Designing a nanobody against a DUF3168 domain-containing protein

The target is a DUF3168 domain-containing protein, or one domain of it, with this sequence: MDPQQELFTELLLELKEKYQDTGIGVYDTFLPPDKTPYPFVYLADSTQDDQANKTTVFGAVSQVIHVWHNNPRQRGTLSKILLEIKDMCYKIGETKNFGWSLVRVNQRILSDTTTKEPLMHGVLELEFTFN

The binder is a nanobody (VHH) of 124 residues, which starts as: QVQLQESGGGLVQAGGSLKLSCTASGLIFSRYAMGWFRQIARKKREFVASISRNGDSTNYLDSVKGRFIISRDDAKNTLYLQMNSLKPEDTAVYYCAAQWDGPYRMSAGLVAYWGQGTQVTVSS

Predicted complex (target, then binder):
């Protein structure tokens, strides 16, 4: 039983279902190809931190979700996507072998105006606990 | 709480060498592209060098190519900048930078975490 992989698979499936037919691509593991349409969602690597109690499996999984956009006139769109993903993550309660609680969220929007093409980067840093 | 701590700065004569280090804590080092920026007082931070999260791609400011070598040691959570053939125009505060891996090269606006900086002074 692999809590980290179970949560990752659930997140990926829910993200892909949510953004199906919206023009918003959802990617994992590898960054998408050059010229991939914006905005897009990237489900980054996760990490697992187990508890010291070896008779019961408890722990935390840290996951980062990225949203990239290149249209500064659509800052509201980026913010809306981040809110939608955050709400989805709060609703995850169980996967096949584990129960889940989202216990920490750090949300950031970064922007780069130092290049010829503006770029916006939304980041959700998520911590889930499992048992 | 993420911390990036630079060391190795100092005073050196033109033509000399320095090796900067940046030790990271509170983050998963292998998730980040890492880089160096530098700043002369009252000017914008200037990109110097970057290295991809897996170490297989590097980029350099044109004026430092062939003189500076960026490297990373993920086992030690440490980023390095070997600076050779130093010139007075290399005098600046050097900052360590961490940026999540993404579709674009490192830029100041997309840097997630900054170090506090280390002074490099090159005398003529």
């Amino acid at each position: 039983m692999d809590p980290q992989q179970e949560l990752f698979t659930e997140l990926l499936l829910e993200l892909k279902e949510k953004y199906q037919d919206t023009g918003i691509g959802v990617y994992d593991t590898f960054l998408p190809p050059d010229k991939t349409p914006y905005p897009f969602v990237y489900l980054a690597d996760s990490t697992q931190d187990d508890q010291a109690n070896k008779t019961t499996v408890f722990g935390a999984v840290s996951q980062v979700i990225h949203v990239w956009h290149n249209n500064p006139r659509q800052r509201g769109t980026l913010s809306k996507i981040l809110l939608e993903i955050k709400d989805m993550c709060y609703k995850i309660g169980e996967t096949k072998n584990f129960g889940w609680s989202l216990v920490r969220v750090n949300q950031r929007i970064l922007s780069d105006t130092t290049t010829k093409e503006p770029l916006m980067h939304g980041v959700l840093e998520l911590e889930f606990t499992f048992n | 709480q993420v911390q990036l701590q630079e060391s190795g700065g100092g005073l050196v004569q033109a033509g000399g060498s320095l090796k900067l280090s940046c030790t990271a804590s509170g983050l998963i080092f292998s998730r980040y592209a890492m880089g160096w920026f530098r700043q002369i007082a009252r000017k914008k931070r200037e990109f110097v060098a970057s290295i991809s999260r897996n170490g297989d791609s590097t980029n350099y400011l044109d004026s430092v190519k062939g003189r500076f070598i960026i490297s990373r040691d993920d086992a030690k959570n440490t980023l390095y900048l070997q600076m050779n053939s130093l010139k007075p125009e290399d005098t600046a505060v050097y900052y360590c930078a961490a940026q999540w891996d993404g579709p674009y090269r490192m830029s100041a606006g997309l840097v997630a975490y900054w170090g506090q900086g280390t002074q490099v002074t090159v005398s003529s």

Both chains are numbered sequentially, without an antibody numbering scheme. All structures and binding outcomes here are computed predictions, not lab measurements.

The site spans the target's strands and nearby loops. The strands present aromatic and aliphatic side chains, including His66, Trp68, Leu110, Leu119, His121 and Val123, alongside charged Arg108, Asp112 and Glu125. The binder's CDR3 lies across this surface, while its CDR1 and CDR2 reach the target loop bearing Asp45 and Thr47. Each variant is compared with the parent sequence, meaning the best design so far.

1. Problem: Is the W100Y, Y104R variant predicted to bind more tightly than the parent sequence? Solution: Yes, more tightly. In CDR3, Tyr100 keeps tryptophan's packing on target His66, His121 and Val123, loses target Leu110, and hydrogen-bonds to target Glu125. Arg104 gives up tyrosine's contacts with target Tyr38, stays against target Leu119 and hydrogen-bonds to the backbone of target Glu117. Hydrogen-bond donors plausibly suit these acidic surroundings, though neither change is tested alone. Both are carried forward.

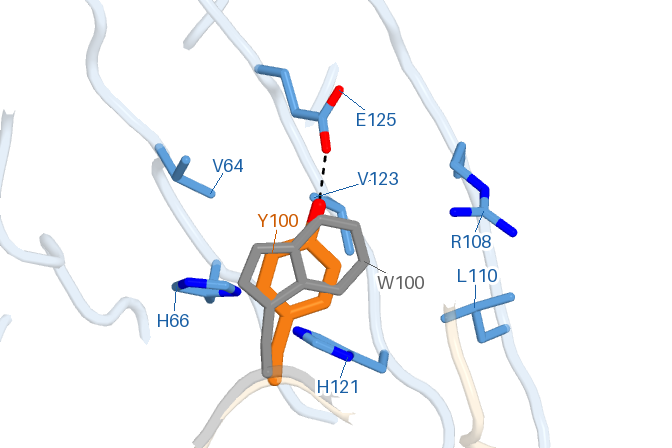
W100Y among target His66, His121, Val123 and Glu125, with the old side chain gray, the new one orange and target residues blue. Throughout, dashed lines are the polar contacts of just the one model drawn; the description keeps to bonds found in a majority of the models.

2. Problem: Would swapping the parent sequence for the M106I, S107K variant improve predicted binding? Solution: Yes, an improvement. CDR3 position 106 has no steady target contact in either form. Lys107 replaces serine's hydrogen bond to target Asp112 with packing, and its positive charge may suit that acid. Elsewhere, the salt bridge to target Asp45 passes from binder Arg53 to binder Arg31, so the cause may be distributed. Both changes are kept.

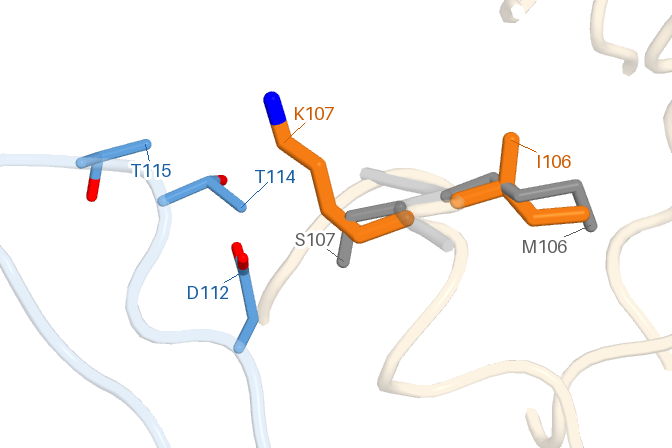
S107K and M106I, with target Asp112, Thr114 and Thr115.

3. Problem: What is the predicted verdict on R31K with G109S: tighter, looser or the same? Solution: Much looser. In CDR1, Lys31 preserves arginine's packing and salt bridge with target Asp45. In CDR3, Gly109 makes a backbone-to-backbone hydrogen bond with target Ser111. Ser109 still bonds to that backbone, but it also presses on target Asp112, which binder Lys107 no longer packs against. Crowding is a possible explanation. The parent sequence stays.

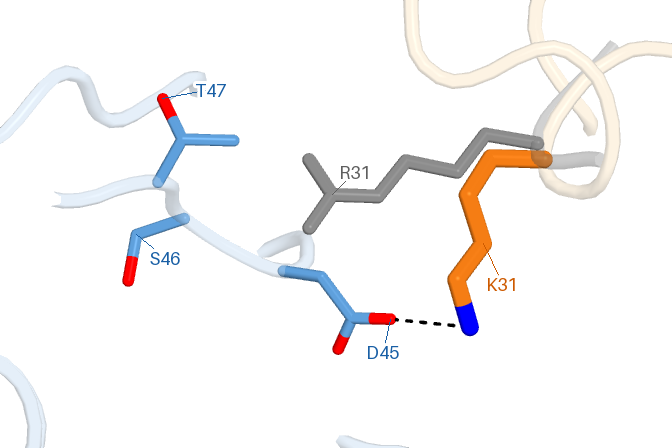
R31K beside target Asp45, Ser46 and Thr47.

4. Problem: What is the predicted effect of I28T with S30N on binding? Solution: Neutral. In CDR1, Ile28 rests on target Thr47, which the smaller Thr28 only grazes, and position 30 makes no lasting contact either way. Binder Pro103 also slips off target Leu119. These lost contacts appear to matter little, and neither change is adopted.

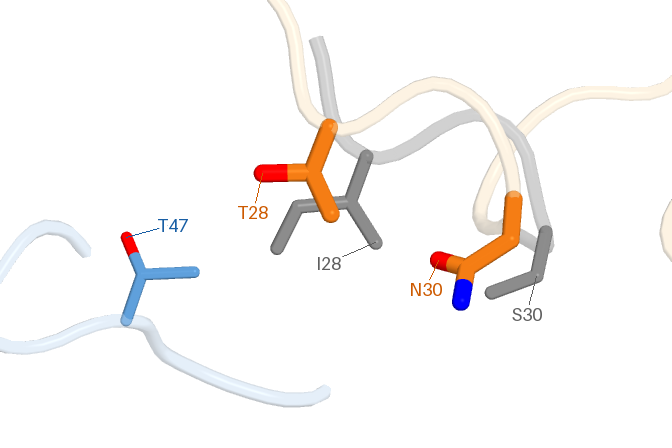
I28T and S30N, with target Thr47.

5. Problem: Is the Y100I, G102R variant expected to bind less well than the parent sequence? Solution: Yes, far weaker binding is predicted. The variant cannot be placed on the target with confidence, so its contacts are unknown. Isoleucine lacks the ring and hydroxyl that binder Tyr100 offers to the target's strands and Glu125. Arginine adds bulk where binder Gly102 skims target Leu31 and Trp68. Either could be responsible, and both are discarded.

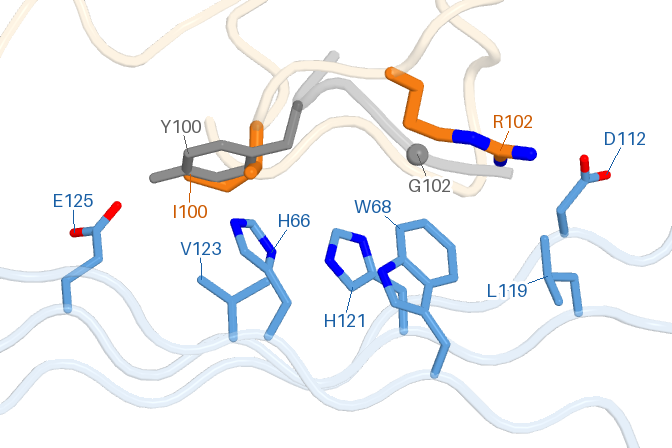
Y100I and G102R, with target His66, Trp68, His121 and Glu125.

6. Problem: Is K107I with G109E predicted to be deleterious to binding? Solution: Yes, severely so. No reliable binding arrangement emerges. Isoleucine removes the positive charge of binder Lys107 beside target Asp112, while glutamate puts a negative side chain on binder position 109, near the same acid. Repulsion and crowding are both plausible, and the parent sequence stands.

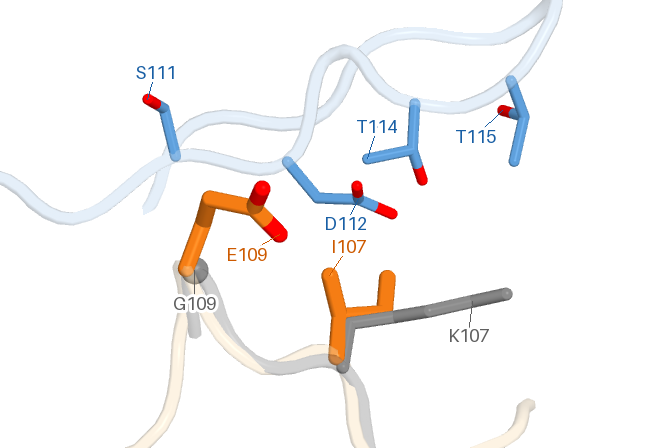
K107I and G109E laid onto the earlier design's pose, near target Ser111 and Asp112.

7. Problem: Does the I28T, G109L variant bind more tightly in the prediction than the parent sequence? Solution: No, far less tightly. Binder Thr28 again only brushes target Thr47, as in the neutral variant 4, which points to G109L. Leu109 loses glycine's backbone bond to target Ser111 and leans on target Asp112. That acid's salt bridge moves from binder Arg104 to binder Lys107. A side chain at 109 seems to disturb the close approach that glycine allows. Neither change is kept.

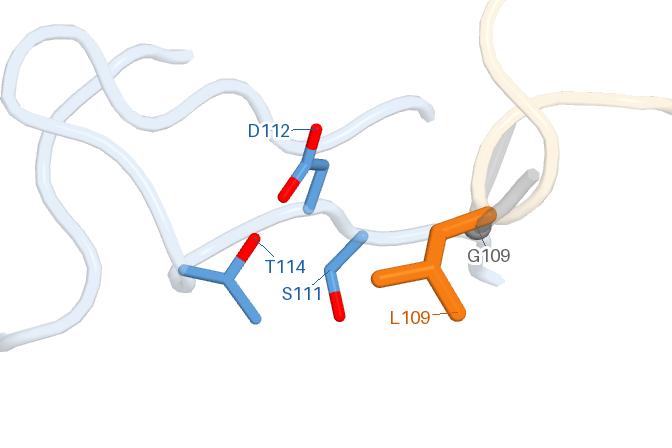
G109L beside target Ser111, Asp112 and Thr114.

8. Problem: Would the G102W, Y113Q variant be a predicted improvement on the parent sequence? Solution: No, a major setback. The modelled complex is too uncertain to read. Tryptophan may not fit where binder Gly102 passes target Leu31 and Trp68, and glutamine may not reproduce the hydrogen bond from CDR3 Tyr113 to target Glu125. Their effects cannot be separated, and both are dropped.

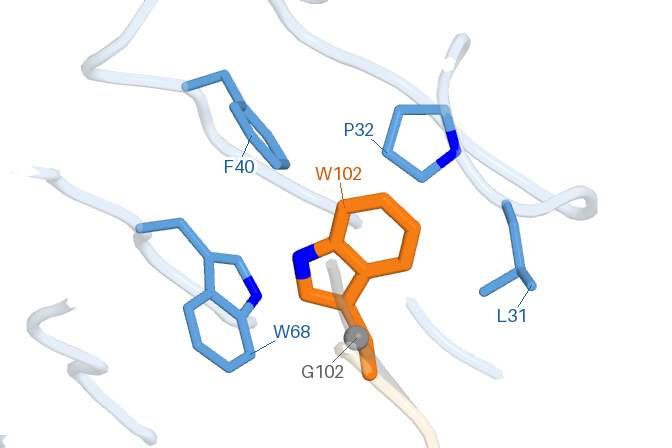
G102W among target Leu31, Pro32, Phe40 and Trp68.

9. Problem: For P103T with K107R, is the computed binding tighter, looser or the same? Solution: Looser by a wide margin. In CDR3, Thr103 keeps proline's contact with target Trp68 but loses target Leu119. Arg107 adds a salt bridge to target Asp112 and hydrogen bonds to target Thr115 and the nearby backbone. However, the binder shifts, and its Arg104 loses its bonds to target Asp112 and Glu117. New bonds at one position may come at a neighbor's expense. The parent sequence remains.

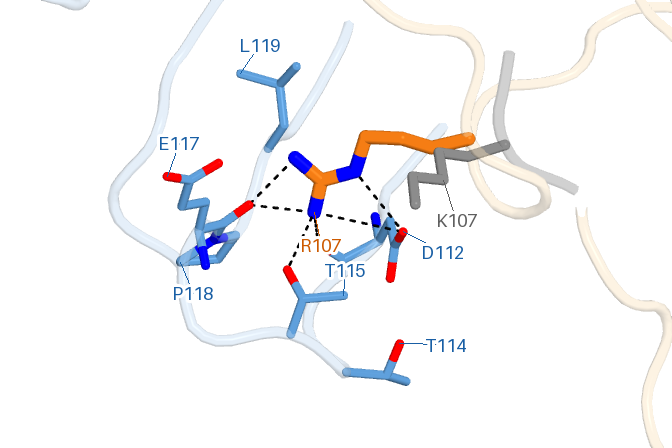
K107R with target Asp112, Thr115, Glu117 and Leu119.

10. Problem: What verdict describes the expected effect of I28A with G102S on binding? Solution: Neutral. Binder Ala28 nearly loses touch with target Thr47, again suggesting a dispensable contact. Binder Ser102 settles against target Trp68, which glycine only skims, so there seems to be room for a small side chain. With no clear gain, neither change goes forward.

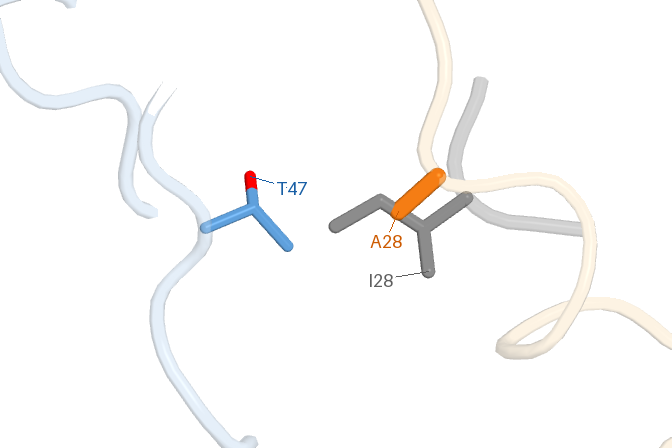
I28A beside target Thr47.

11. Problem: Should one anticipate weaker predicted binding from the L110P, Y113M variant? Solution: Yes, much weaker binding is expected. The prediction finds no trustworthy placement. The binder's Leu110 lies along the target's Leu110, Ser111 and Asp112, and proline could distort this stretch of CDR3. Methionine cannot replace the hydroxyl that links binder Tyr113 to target Glu125. Both changes are set aside.

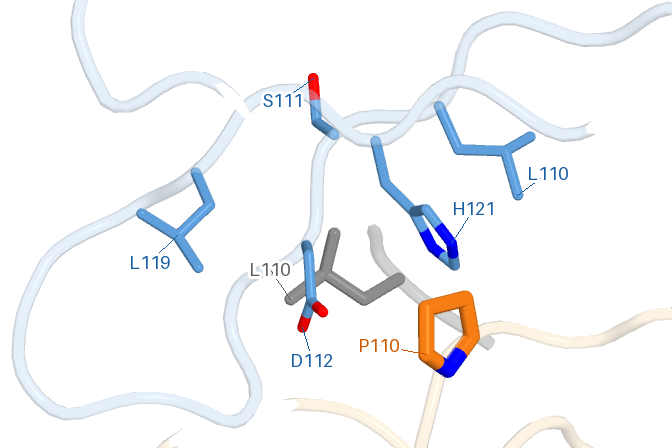
L110P with target Leu110, Ser111, Asp112 and Leu119.

12. Problem: Is A33E with D101E deleterious to modelled binding? Solution: No, it is advantageous. CDR1 position 33 makes no consistent target contact before or after. In CDR3, Glu101 retains aspartate's packing on target Leu31 and adds a hydrogen bond to target Tyr42. Its extra methylene plausibly supplies the reach, although an indirect contribution from Glu33 cannot be excluded. Both changes join the parent sequence.

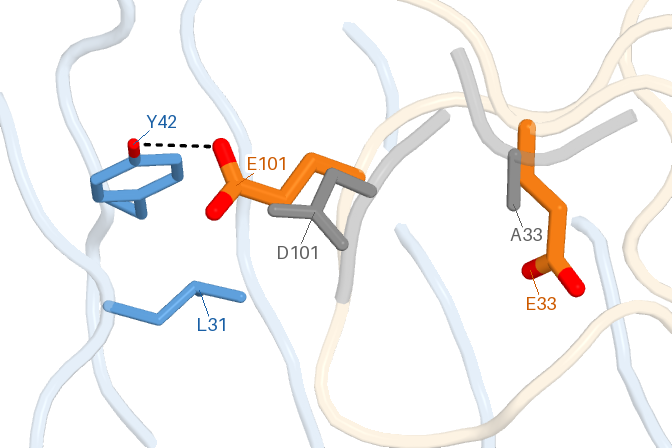
D101E and A33E, with target Leu31 and Tyr42.

13. Problem: Is the Y100T, K107R variant expected to bind more tightly than the parent sequence? Solution: No, much less tightly. Its position on the target is unresolved. Threonine is probably too short to cover target Val64, His66, His121 and Val123 and reach Glu125 as binder Tyr100 does. Binder Arg107 also appears in variant 9, which fares poorly in the prediction, so it may share the blame. Neither is retained.

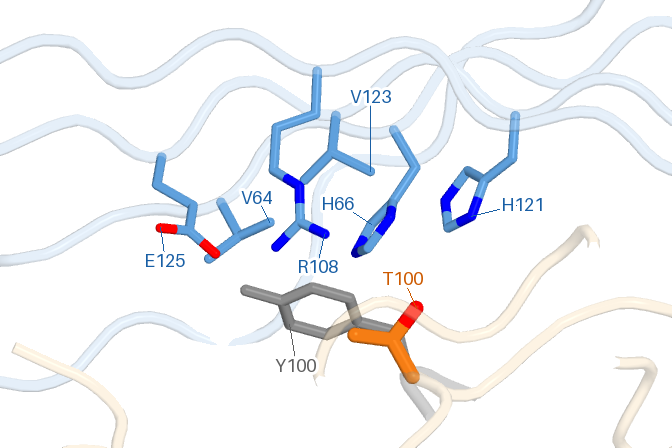
Y100T among target Val64, His66, His121, Val123 and Glu125.

14. Problem: Would replacing the parent sequence with the K107S, A112E variant improve computed binding? Solution: No, a large setback. Binder Ser107 trades lysine's packing for its original hydrogen bond to target Asp112. In CDR3, Glu112 keeps alanine's backbone bond to target Arg108 and adds a salt bridge to it, but sits close to negatively charged target Glu125. Binder Tyr100 leaves target Val64, His121 and Val123 for target Tyr42 and Ala44. Repulsion and displaced packing may outweigh the new bridge. The parent sequence is unchanged.

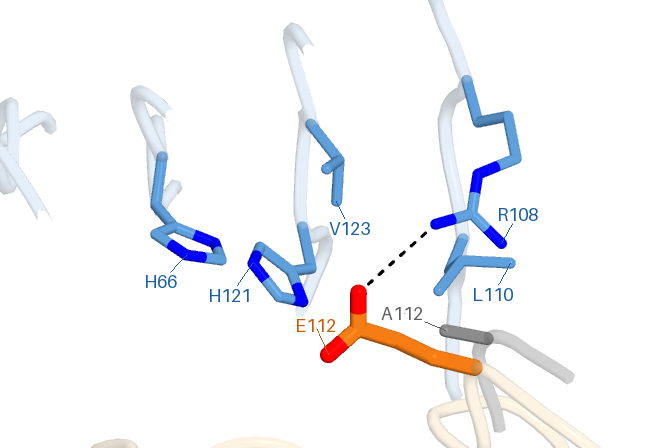
A112E with target His66, Arg108, His121 and Val123.

15. Problem: Does the prediction call Y100E with P103E tighter, looser or the same? Solution: Far looser. No dependable complex is obtained. Glutamate at binder position 100 would exchange an aromatic ring for a negative charge near target Glu125. At binder position 103, it would put a charge where proline nestles against target Trp68 and Leu119. Both look chemically mismatched, and neither is kept.

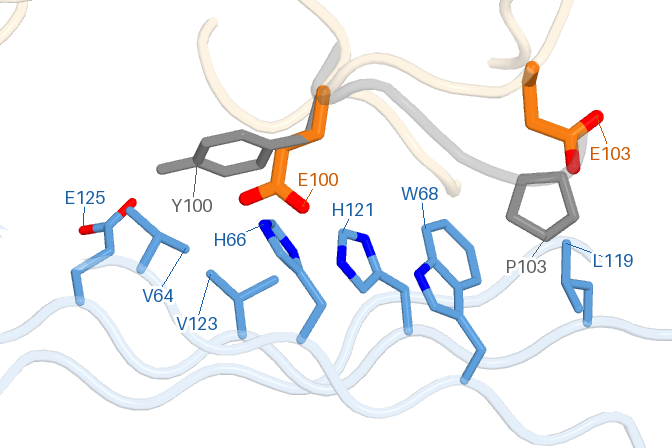
Y100E and P103E laid onto the earlier design's pose, near target His66, Trp68, Leu119 and Glu125.

16. Problem: How do Y100N and E101L together affect predicted binding? Solution: Negatively, and strongly so. The binder has no convincing placement. Asparagine lacks the broad ring that binder Tyr100 lays on the target's strands, and leucine cannot make the hydrogen bond from binder Glu101 to target Tyr42. Either loss could matter, and the parent sequence stays.

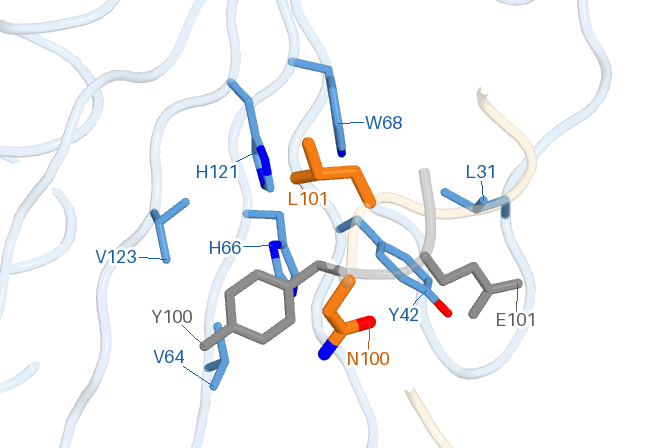
Y100N and E101L laid onto the earlier design's pose, near target Leu31, Tyr42, His66 and His121.

The best design overall is variant 12, which carries A33E, W100Y, D101E, Y104R, M106I and S107K. It is predicted to bind far better than the starting design, with a confidently modelled interface.

Its sequence is: QVQLQESGGGLVQAGGSLKLSCTASGLIFSRYEMGWFRQIARKKREFVASISRNGDSTNYLDSVKGRFIISRDDAKNTLYLQMNSLKPEDTAVYYCAAQYEGPRRIKAGLVAYWGQGTQVTVSS

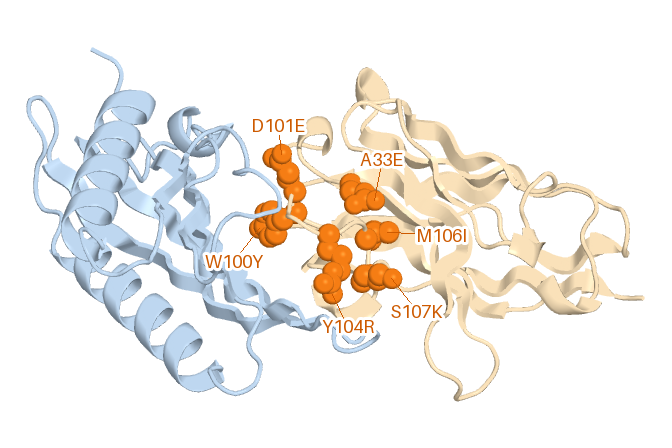
The final complex, with the target pale blue, the binder pale orange and side chains that differ from the start as orange spheres.

The predictions favor an interface carried mainly by CDR3, though the paired changes leave individual contributions uncertain. Binder position 100 suits an aromatic ring over target Val64, His66, His121 and Val123, with tyrosine also reaching target Glu125, as binder Tyr113 does. Glutamate at 101 reaches target Tyr42, and proline at 103 fits against target Trp68 and Leu119. Arginine at 104 and lysine at 107 complement target Asp112. Glycine at 109, leucine at 110 and alanine at 112 lie along the target strand from Arg108 to Asp112. In CDR1, Arg31 meets target Asp45 and Ser46, while positions 28 and 30 appear tolerant.

The predictions argue against nonaromatic residues at binder position 100, bulk at 102, any side chain tried at 109, and an acid at 112 beside target Glu125. Variants that replace binder Pro103, Lys107, Leu110 or Tyr113 also fare poorly. An extra salt bridge or hydrogen bond looks most useful when the existing packing and backbone contacts stay in place.